Q: The target is a response regulator from Alphaproteobacteria, possibly just one domain of it.

Its sequence is: MRTSLNLAPASSHAERSRPANDDPVRRGGDDSGPATILVVEDEVLIRLAVADYLRTCGYRVLEASTGEEAQAVFGNDEHIEVLLTDIDLGRGMNGFELARWARGQHPNVRIMLTSGVSRMAQTAGELCELPLFKKPYPHEQLAEEIRRRLNAMRHAGPGD

The starting 65-residue minibinder is: QSDNYYYIYVDENGYVIFELPSMGIKISVPDVGPGFKAKSEEERKRAEELYEEAKEFFEEMVKLQ

A model of the two together, with the target as the first chain:
């Protein structure tokens, strides 16, 4: 059963071609503003760094630290085109649960789930490689800077 | 309902990508294949869990099409 859902496993599609260019992050014909991404990440340093990267690249960025907060942001009638969420959101709703909800409530939103600082940074970089945008710097530098700040915070300690 | 398939492939950085373009969903998980170089048993186990959870998610999404 699952094998039929993978009729063309990664080897037949992954190496030859990615899906056709699907750039839903720009608004078709709408000149009201830049495309909007909602970034969902419970770690504040990661979230702020990724959001700043995407804003510098040219996106309008909304932020949430929990799945429940993300649902509230969707409820404000924001014109969100991309949901970029970490899978691990701490307690409560995780990224998969948030994605299921968003798919049911907002079927036109592109959904990107990631795990870990390196993959979140890489995904932000990929969003900035679309034809209308320019990467402010390599995503590897974003990932390194995030890790450096997280390490500095741990060594300084909240009680220091 | 037009497409009952999703794509699984490995990107240039060694992440396994699950993608269902008709619904605009993309998930990236660490590679769990033969060349995978997890630094710890915990990291390896987490990667396998993410892969399986992503598979279950996409199988569910295809059924909703």
């Amino acid at each position: 059963m699952r094998t039929s859902l993978n009729l063309a496993p990664a080897s037949s599609h992954a190496e030859r071609s990615r899906p056709a260019n699907d750039d839903p992050v720009r608004r078709g014909g709408d000149d009201s503003g830049p495309a909007t991404i909602l970034v969902v990440e419970d770690e504040v340093l990661i979230r702020l760094a990724v959001a700043d990267y995407l804003r510098t690249c040219g996106y309008r960025v909304l932020e949430a630290s929990t799945g429940e907060e993300a649902q509230a942001v969707f409820g404000n009638d924001e014109h969100i085109e991309v949901l970029l969420t970490d899978i691990d959101l701490g307690r409560g709703m995780n990224g998969f649960e948030l994605a299921r909800w968003a798919r049911g409530q907002h079927p036109n939103v592109r959904i990107m789930l990631t795990s870990g600082v390196s993959r979140m940074a890489q995904t932000a970089g990929e969003l900035c490689e679309l034809p209308l945008f320019k990467k402010p710097y390599p995503h590897e530098q974003l990932a390194e800077e995030i890790r450096r700040r997280l390490n500095a915070m741990r060594h300084a300690g909240p009680g220091d | 309902q037009s497409d009952n398939y999703y794509y699984i492939y490995v990107d240039e950085n060694g992440y396994v990508i699950f993608e269902l373009p008709s619904m605009g969903i993309k998930i990236s998980v660490p590679d769990v294949g033969p060349g995978f170089k997890a630094k710890s048993e915990e990291e390896r186990k987490r990667a396998e869990e993410l892969y399986e959870e992503a598979k279950e998610f996409f199988e569910e999404m295809v059924k909703l099409q």

Where do they meet?

A: The binder's third strand pairs with the target strand carrying I111 and L113. Its helix lies against target F96, R100 and R103, while its first two strands reach target R119 and Q122. All structures and outcomes here are computed rather than measured, with each effect reflecting how a model rates the predicted interface.

Q: The start is our first working design. In the binder's helix, F57 rests against target F96, A99 and R100. Does binding go down after the mutation F57->A?

A: Yes, predicted binding falls sharply. The binder has no reliable placement, probably because a methyl group cannot fill the space the ring leaves.

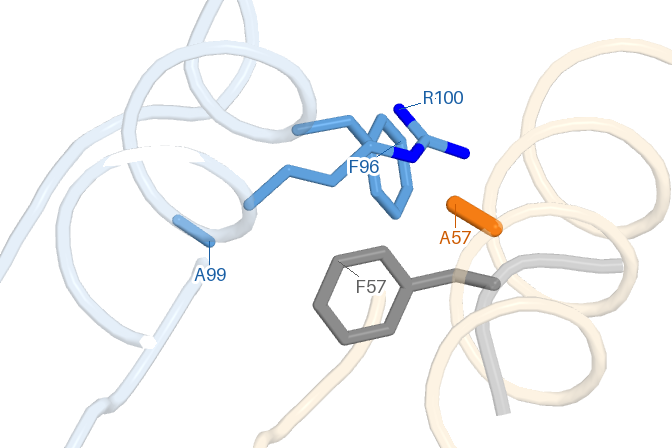
F57->A is overlaid on the earlier pose near target F96, A99 and R100, with the old side chain gray, the new one orange and target residues blue. In every panel, a dashed line is a polar contact in that particular model; the description keeps to bonds found in a majority of the models.

Q: Binder loop residue Y5 has no steady contact, strand residue S28 hydrogen-bonds to target R119 and the L113 backbone, and helix residue A54 touches target F96. Would Y5->E, S28->P and A54->L give a firmer hold?

A: No, a far weaker one is predicted, with no dependable pose. Proline lacks the backbone NH used in strand pairing, which makes it a suspect, but the mutations are not separated.

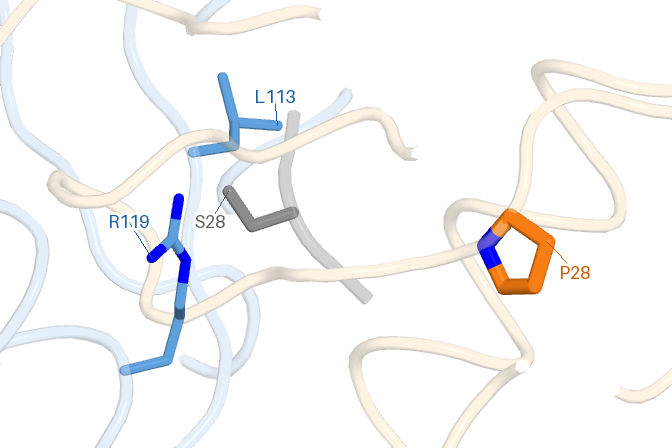
S28->P is overlaid on the earlier pose beside target L113 and R119.

Q: Binder strand residue I25 touches target R103 and I111. In the binder's helix, E60 forms a salt bridge with target R100, and M61 meets target R103. What comes of I25->R, E60->N and M61->Q?

A: A large predicted reduction, and no settled pose. Losing nonpolar packing and a charge pair could both contribute.

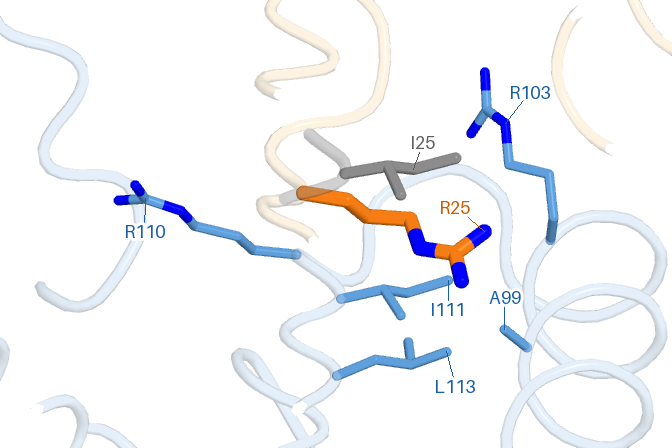
I25->R is overlaid on the earlier pose near target R103, R110 and I111.

Q: Does binding drop with E60->R alone, which replaces the partner of target R100?

A: Yes, steeply, in the prediction. Placement becomes uncertain, plausibly because attraction to R100 turns into repulsion.

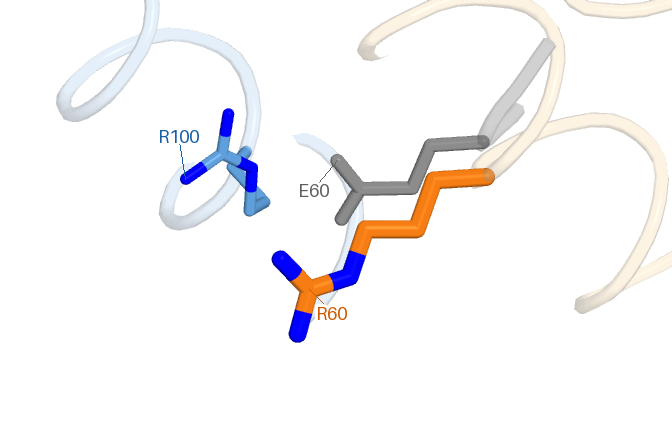
E60->R is shown with target R100.

Q: Would A54->I, at the helix position facing target F96, hold more firmly?

A: No, it is expected to hold less firmly. No convincing pose emerges, suggesting too little room for a branched side chain.

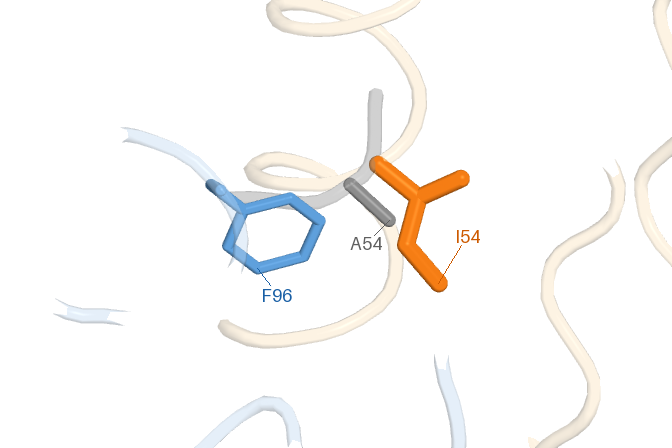
A54->I is shown with target F96.

Q: What about the more flexible A54->M, at that same contact with target F96?

A: A large reduction in modelled binding, again without a trustworthy pose. Every larger residue tried here accompanies a loss, so the helix probably needs a small one to approach F96.

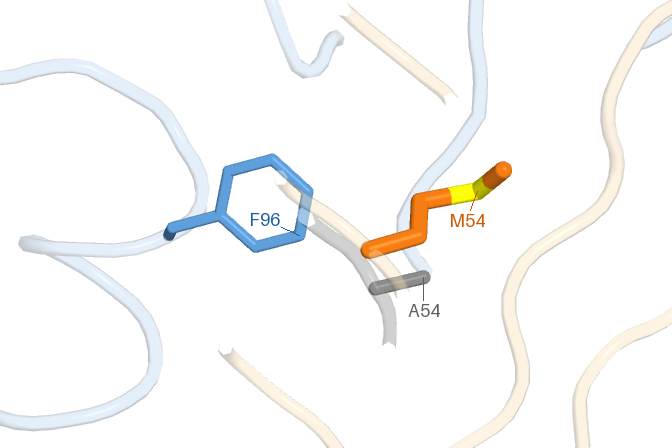
A54->M appears beside target F96.

Q: Does binding fall if F57->L replaces the ring lying on target F96, A99 and R100?

A: Yes, it is predicted to fall, though less than with alanine. The pose is uncertain, and leucine likely supplies only part of the ring's packing.

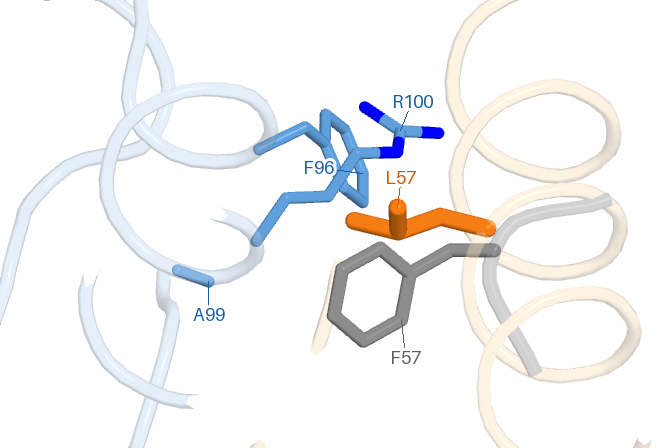
F57->L is overlaid on the earlier pose near target F96, A99 and R100.

Q: Binder loop residue M23 leans on target R103. Would M23->D tighten the hold?

A: Yes, the predicted hold is firmer, and this becomes the working design. D23 keeps the contact and adds a salt bridge to R103, a plausible reason. As the pose shifts, binder F57 reaches target L113, while binder I25 loses its packing against target I111.

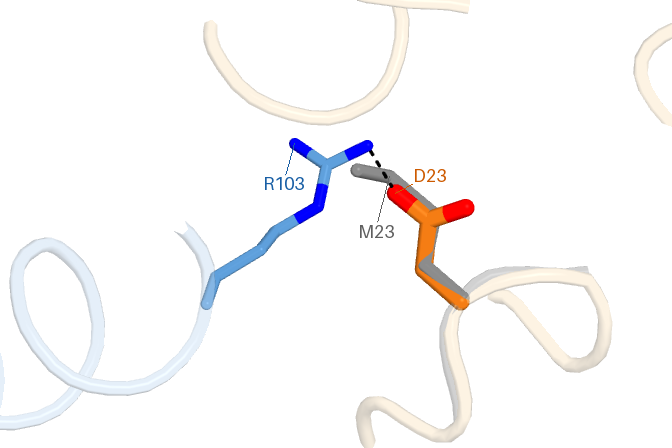
M23->D is shown with target R103.

Q: Binder helix residue E52 has no steady target contact. What is the outcome of E52->K?

A: A predicted reduction. The pose moves, but K52 finds no partner either, so the contacts do not explain it.

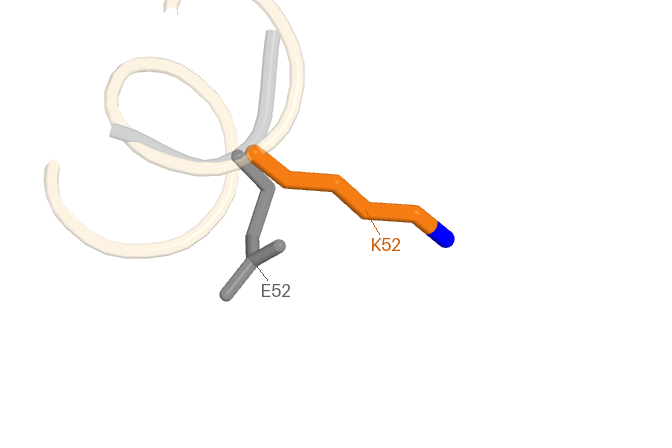
E52->K is shown with no target residue near enough to draw.

Q: Binder D23 pairs with target R103, binder loop residue G33 has no steady partner, and binder helix residue L50 touches target I87. Does binding decline with D23->M, G33->S and L50->I?

A: Yes, predicted binding declines greatly. M23 touches R103 and bonds to it through its own backbone, S33 stays free, and I50 only grazes target I87 and F96. Binder D11 and S28 lose their bonds to target R119. No single mutation can be blamed.

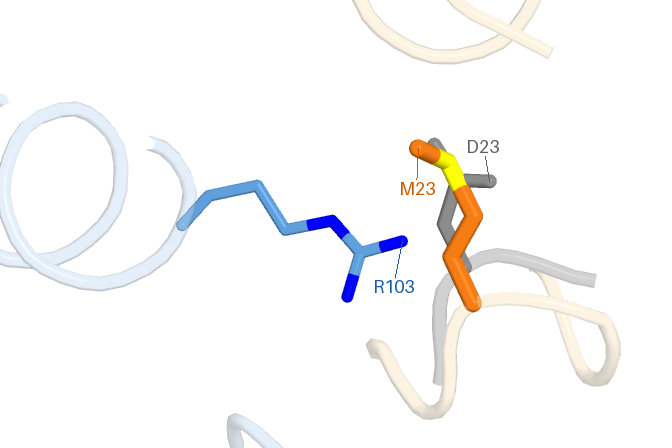
D23->M appears beside target R103.

Q: On the binder's first strand, D11 pairs with target R119. On its third, K26 bonds to the target backbone and pairs with target E126, close to R119. Binder helix residue E53 touches target F96. Would D11->E, K26->L and E53->Q hold more firmly?

A: Yes, according to the prediction, and all three enter the working design. E11 keeps the salt bridge and bonds to target Q122, despite nearby E126. L26 preserves strand pairing, Q53 still meets F96, and binder Y15 and S28 gain bonds to the target's S115 backbone. Removing a positive charge beside R119 may help, though this design cannot isolate that.

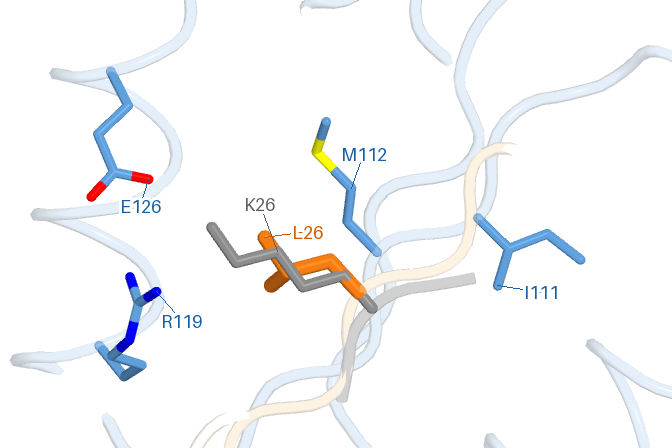
K26->L is shown with target I111, M112, R119 and E126.

Q: Binder E11 now bonds to target R119 and Q122. The binder's strand residue P30 brushes target S115, and its helix residue Y51 brushes target L7. What follows from E11->R, P30->A and Y51->M?

A: A large computed loss. R11 only skims target P9, M51 has no steady contact, and binder N13 and Y15 lose hydrogen bonds, although A30 engages S115 and R119. Charge reversal beside R119 is a likely contributor.

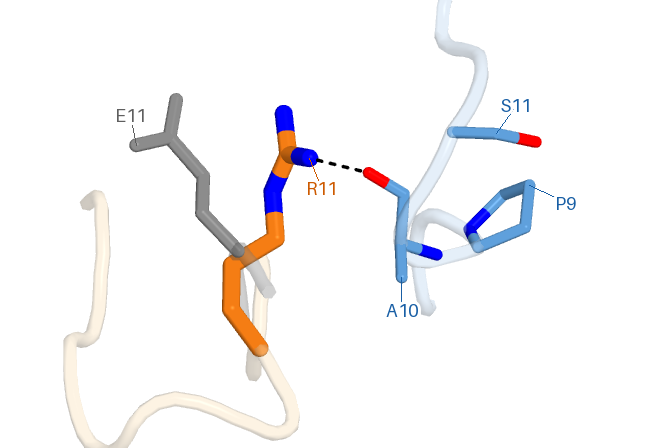
E11->R is shown near target P9, A10 and S11, with the old binder overlaid on the new pose.

Q: Binder loop residue D3 lacks a steady contact, while E11 holds target R119 and Q122, and L26 pairs with target I111 and L113. Does binding go down with D3->E, E11->Y and L26->A?

A: Yes, far down, in the model. E3 remains free and A26 keeps the backbone bonds, but Y11 hardly reaches target Q122 and E126. The lost salt bridge may matter, as may the smaller strand residue.

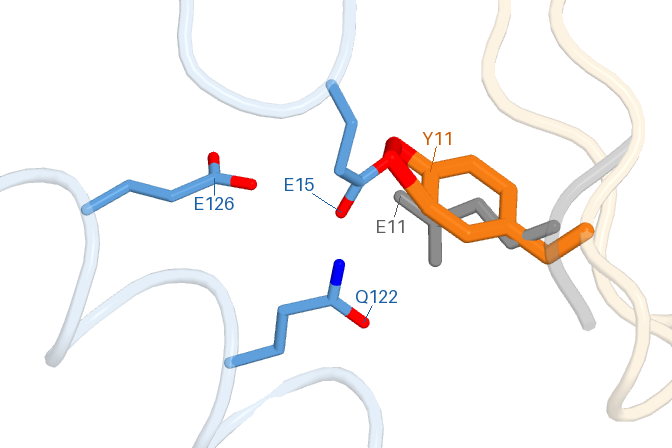
E11->Y is shown near target E15, Q122 and E126, with the old binder overlaid on the new pose.

Q: Binder strand residue I25 now only grazes target R103 and I111. Would I25->R alone grip better?

A: No, the expected grip is much weaker, with no reliable placement. A long positive side chain probably fits poorly between R103 and nonpolar I111.

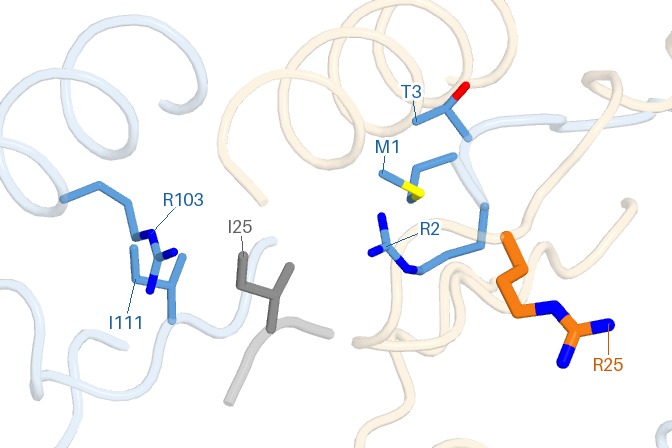
I25->R is overlaid on the earlier pose near target R2, R103 and I111.

Q: Binder D23 has a salt bridge and a backbone hydrogen bond to target R103. What does D23->M do by itself?

A: It improves predicted binding and is carried forward. M23 keeps the backbone bond and lies against R103. In the shifted pose, binder Y6 gains contact with target A8, while binder M61 leaves R103. Aspartate is favored in the earlier setting, so the preference apparently depends on the surrounding residues.

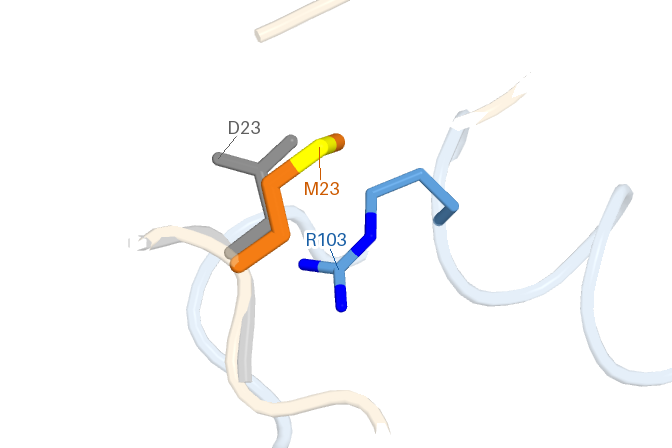
D23->M is drawn with target R103.

Q: Binder L26 pairs through its backbone with target I111 and L113. Does binding drop with L26->K?

A: Yes, a drop is predicted. K26 keeps the pairing and regains the salt bridge to target E126, but sits near target R18 and R119, and binder I17 loses contact with R119. Repulsion seems to outweigh the bridge.

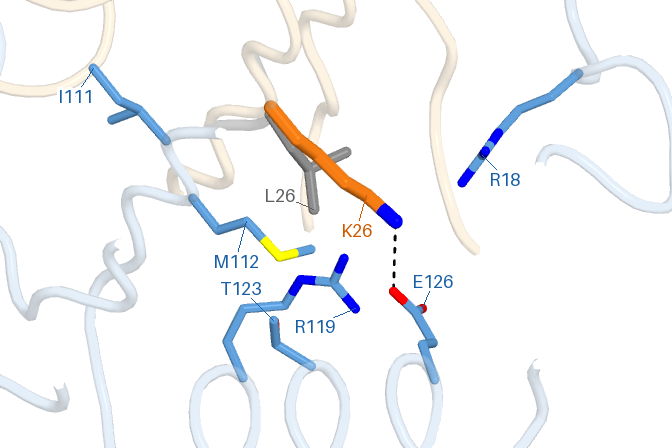
L26->K is shown with target R18, R119 and E126.

Q: In the binder's strands, Y9 rests on target R18, E11 bonds to target R119 and Q122, and G24 pairs with target I111. Would Y9->N, E11->D and G24->N hold more firmly?

A: No, less firmly, by prediction. N24 keeps the pairing and touches target R110, but N9 merely brushes target R16, and D11 scarcely reaches R119 and Q122. The shorter side chains may be responsible, though none is isolated.

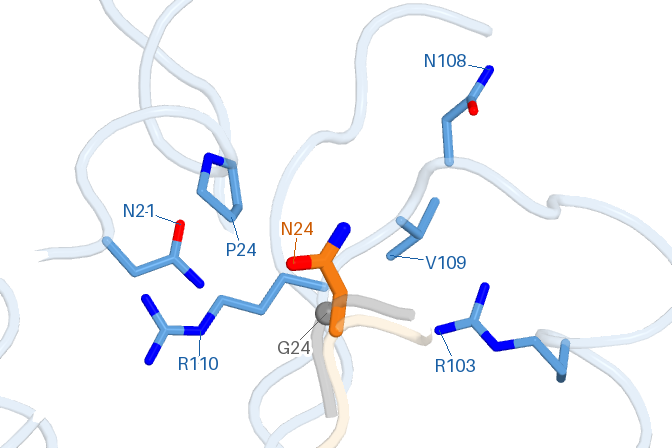
G24->N is shown near target R103, V109 and R110.

Q: Binder helix residue Q53 lies against target F96. What is the outcome of Q53->R?

A: A reduction in predicted binding. R53 still meets F96, but binder I27 no longer does, so arginine may disturb the packing around that ring.

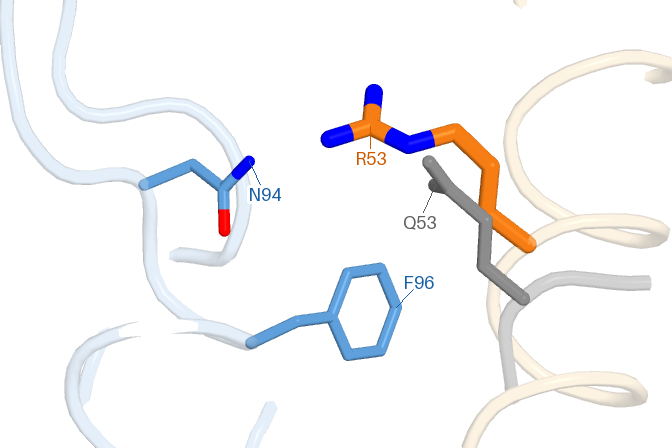
Q53->R is shown with target N94 and F96.

Q: Which design comes out best overall?

A: The one carrying D11->E, K26->L and E53->Q, with M23 restored. It is predicted to bind far better than the start, and its interface is modelled with confidence.

Its sequence is: QSDNYYYIYVEENGYVIFELPSMGILISVPDVGPGFKAKSEEERKRAEELYEQAKEFFEEMVKLQ

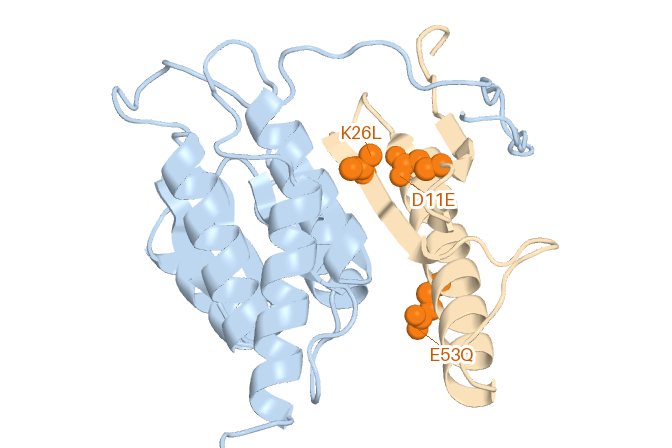
The final complex shows the target in pale blue and the binder in pale orange, with side chains that differ from the start as orange spheres.

Q: What does this target want from a binder?

A: The predictions favor a strand whose positions 24, 26 and 28 pair with the backbone of target I111, L113 and S115, with nonpolar residues at 25 and 26. On the binder's helix, they favor a small residue at 54 and phenylalanine at 57 against target F96, plus glutamate at 60 for target R100. Glutamate at binder position 11 appears well suited to target R119 and Q122, though it never changes alone. Position 23 can meet target R103 with methionine or aspartate, depending on context.

They disfavor bulk at 54, a smaller side chain at 57 and, probably, proline in the pairing strand. Most consistently, they disfavor added positive charge against this arginine-rich site: every design that introduces lysine or arginine fares worse.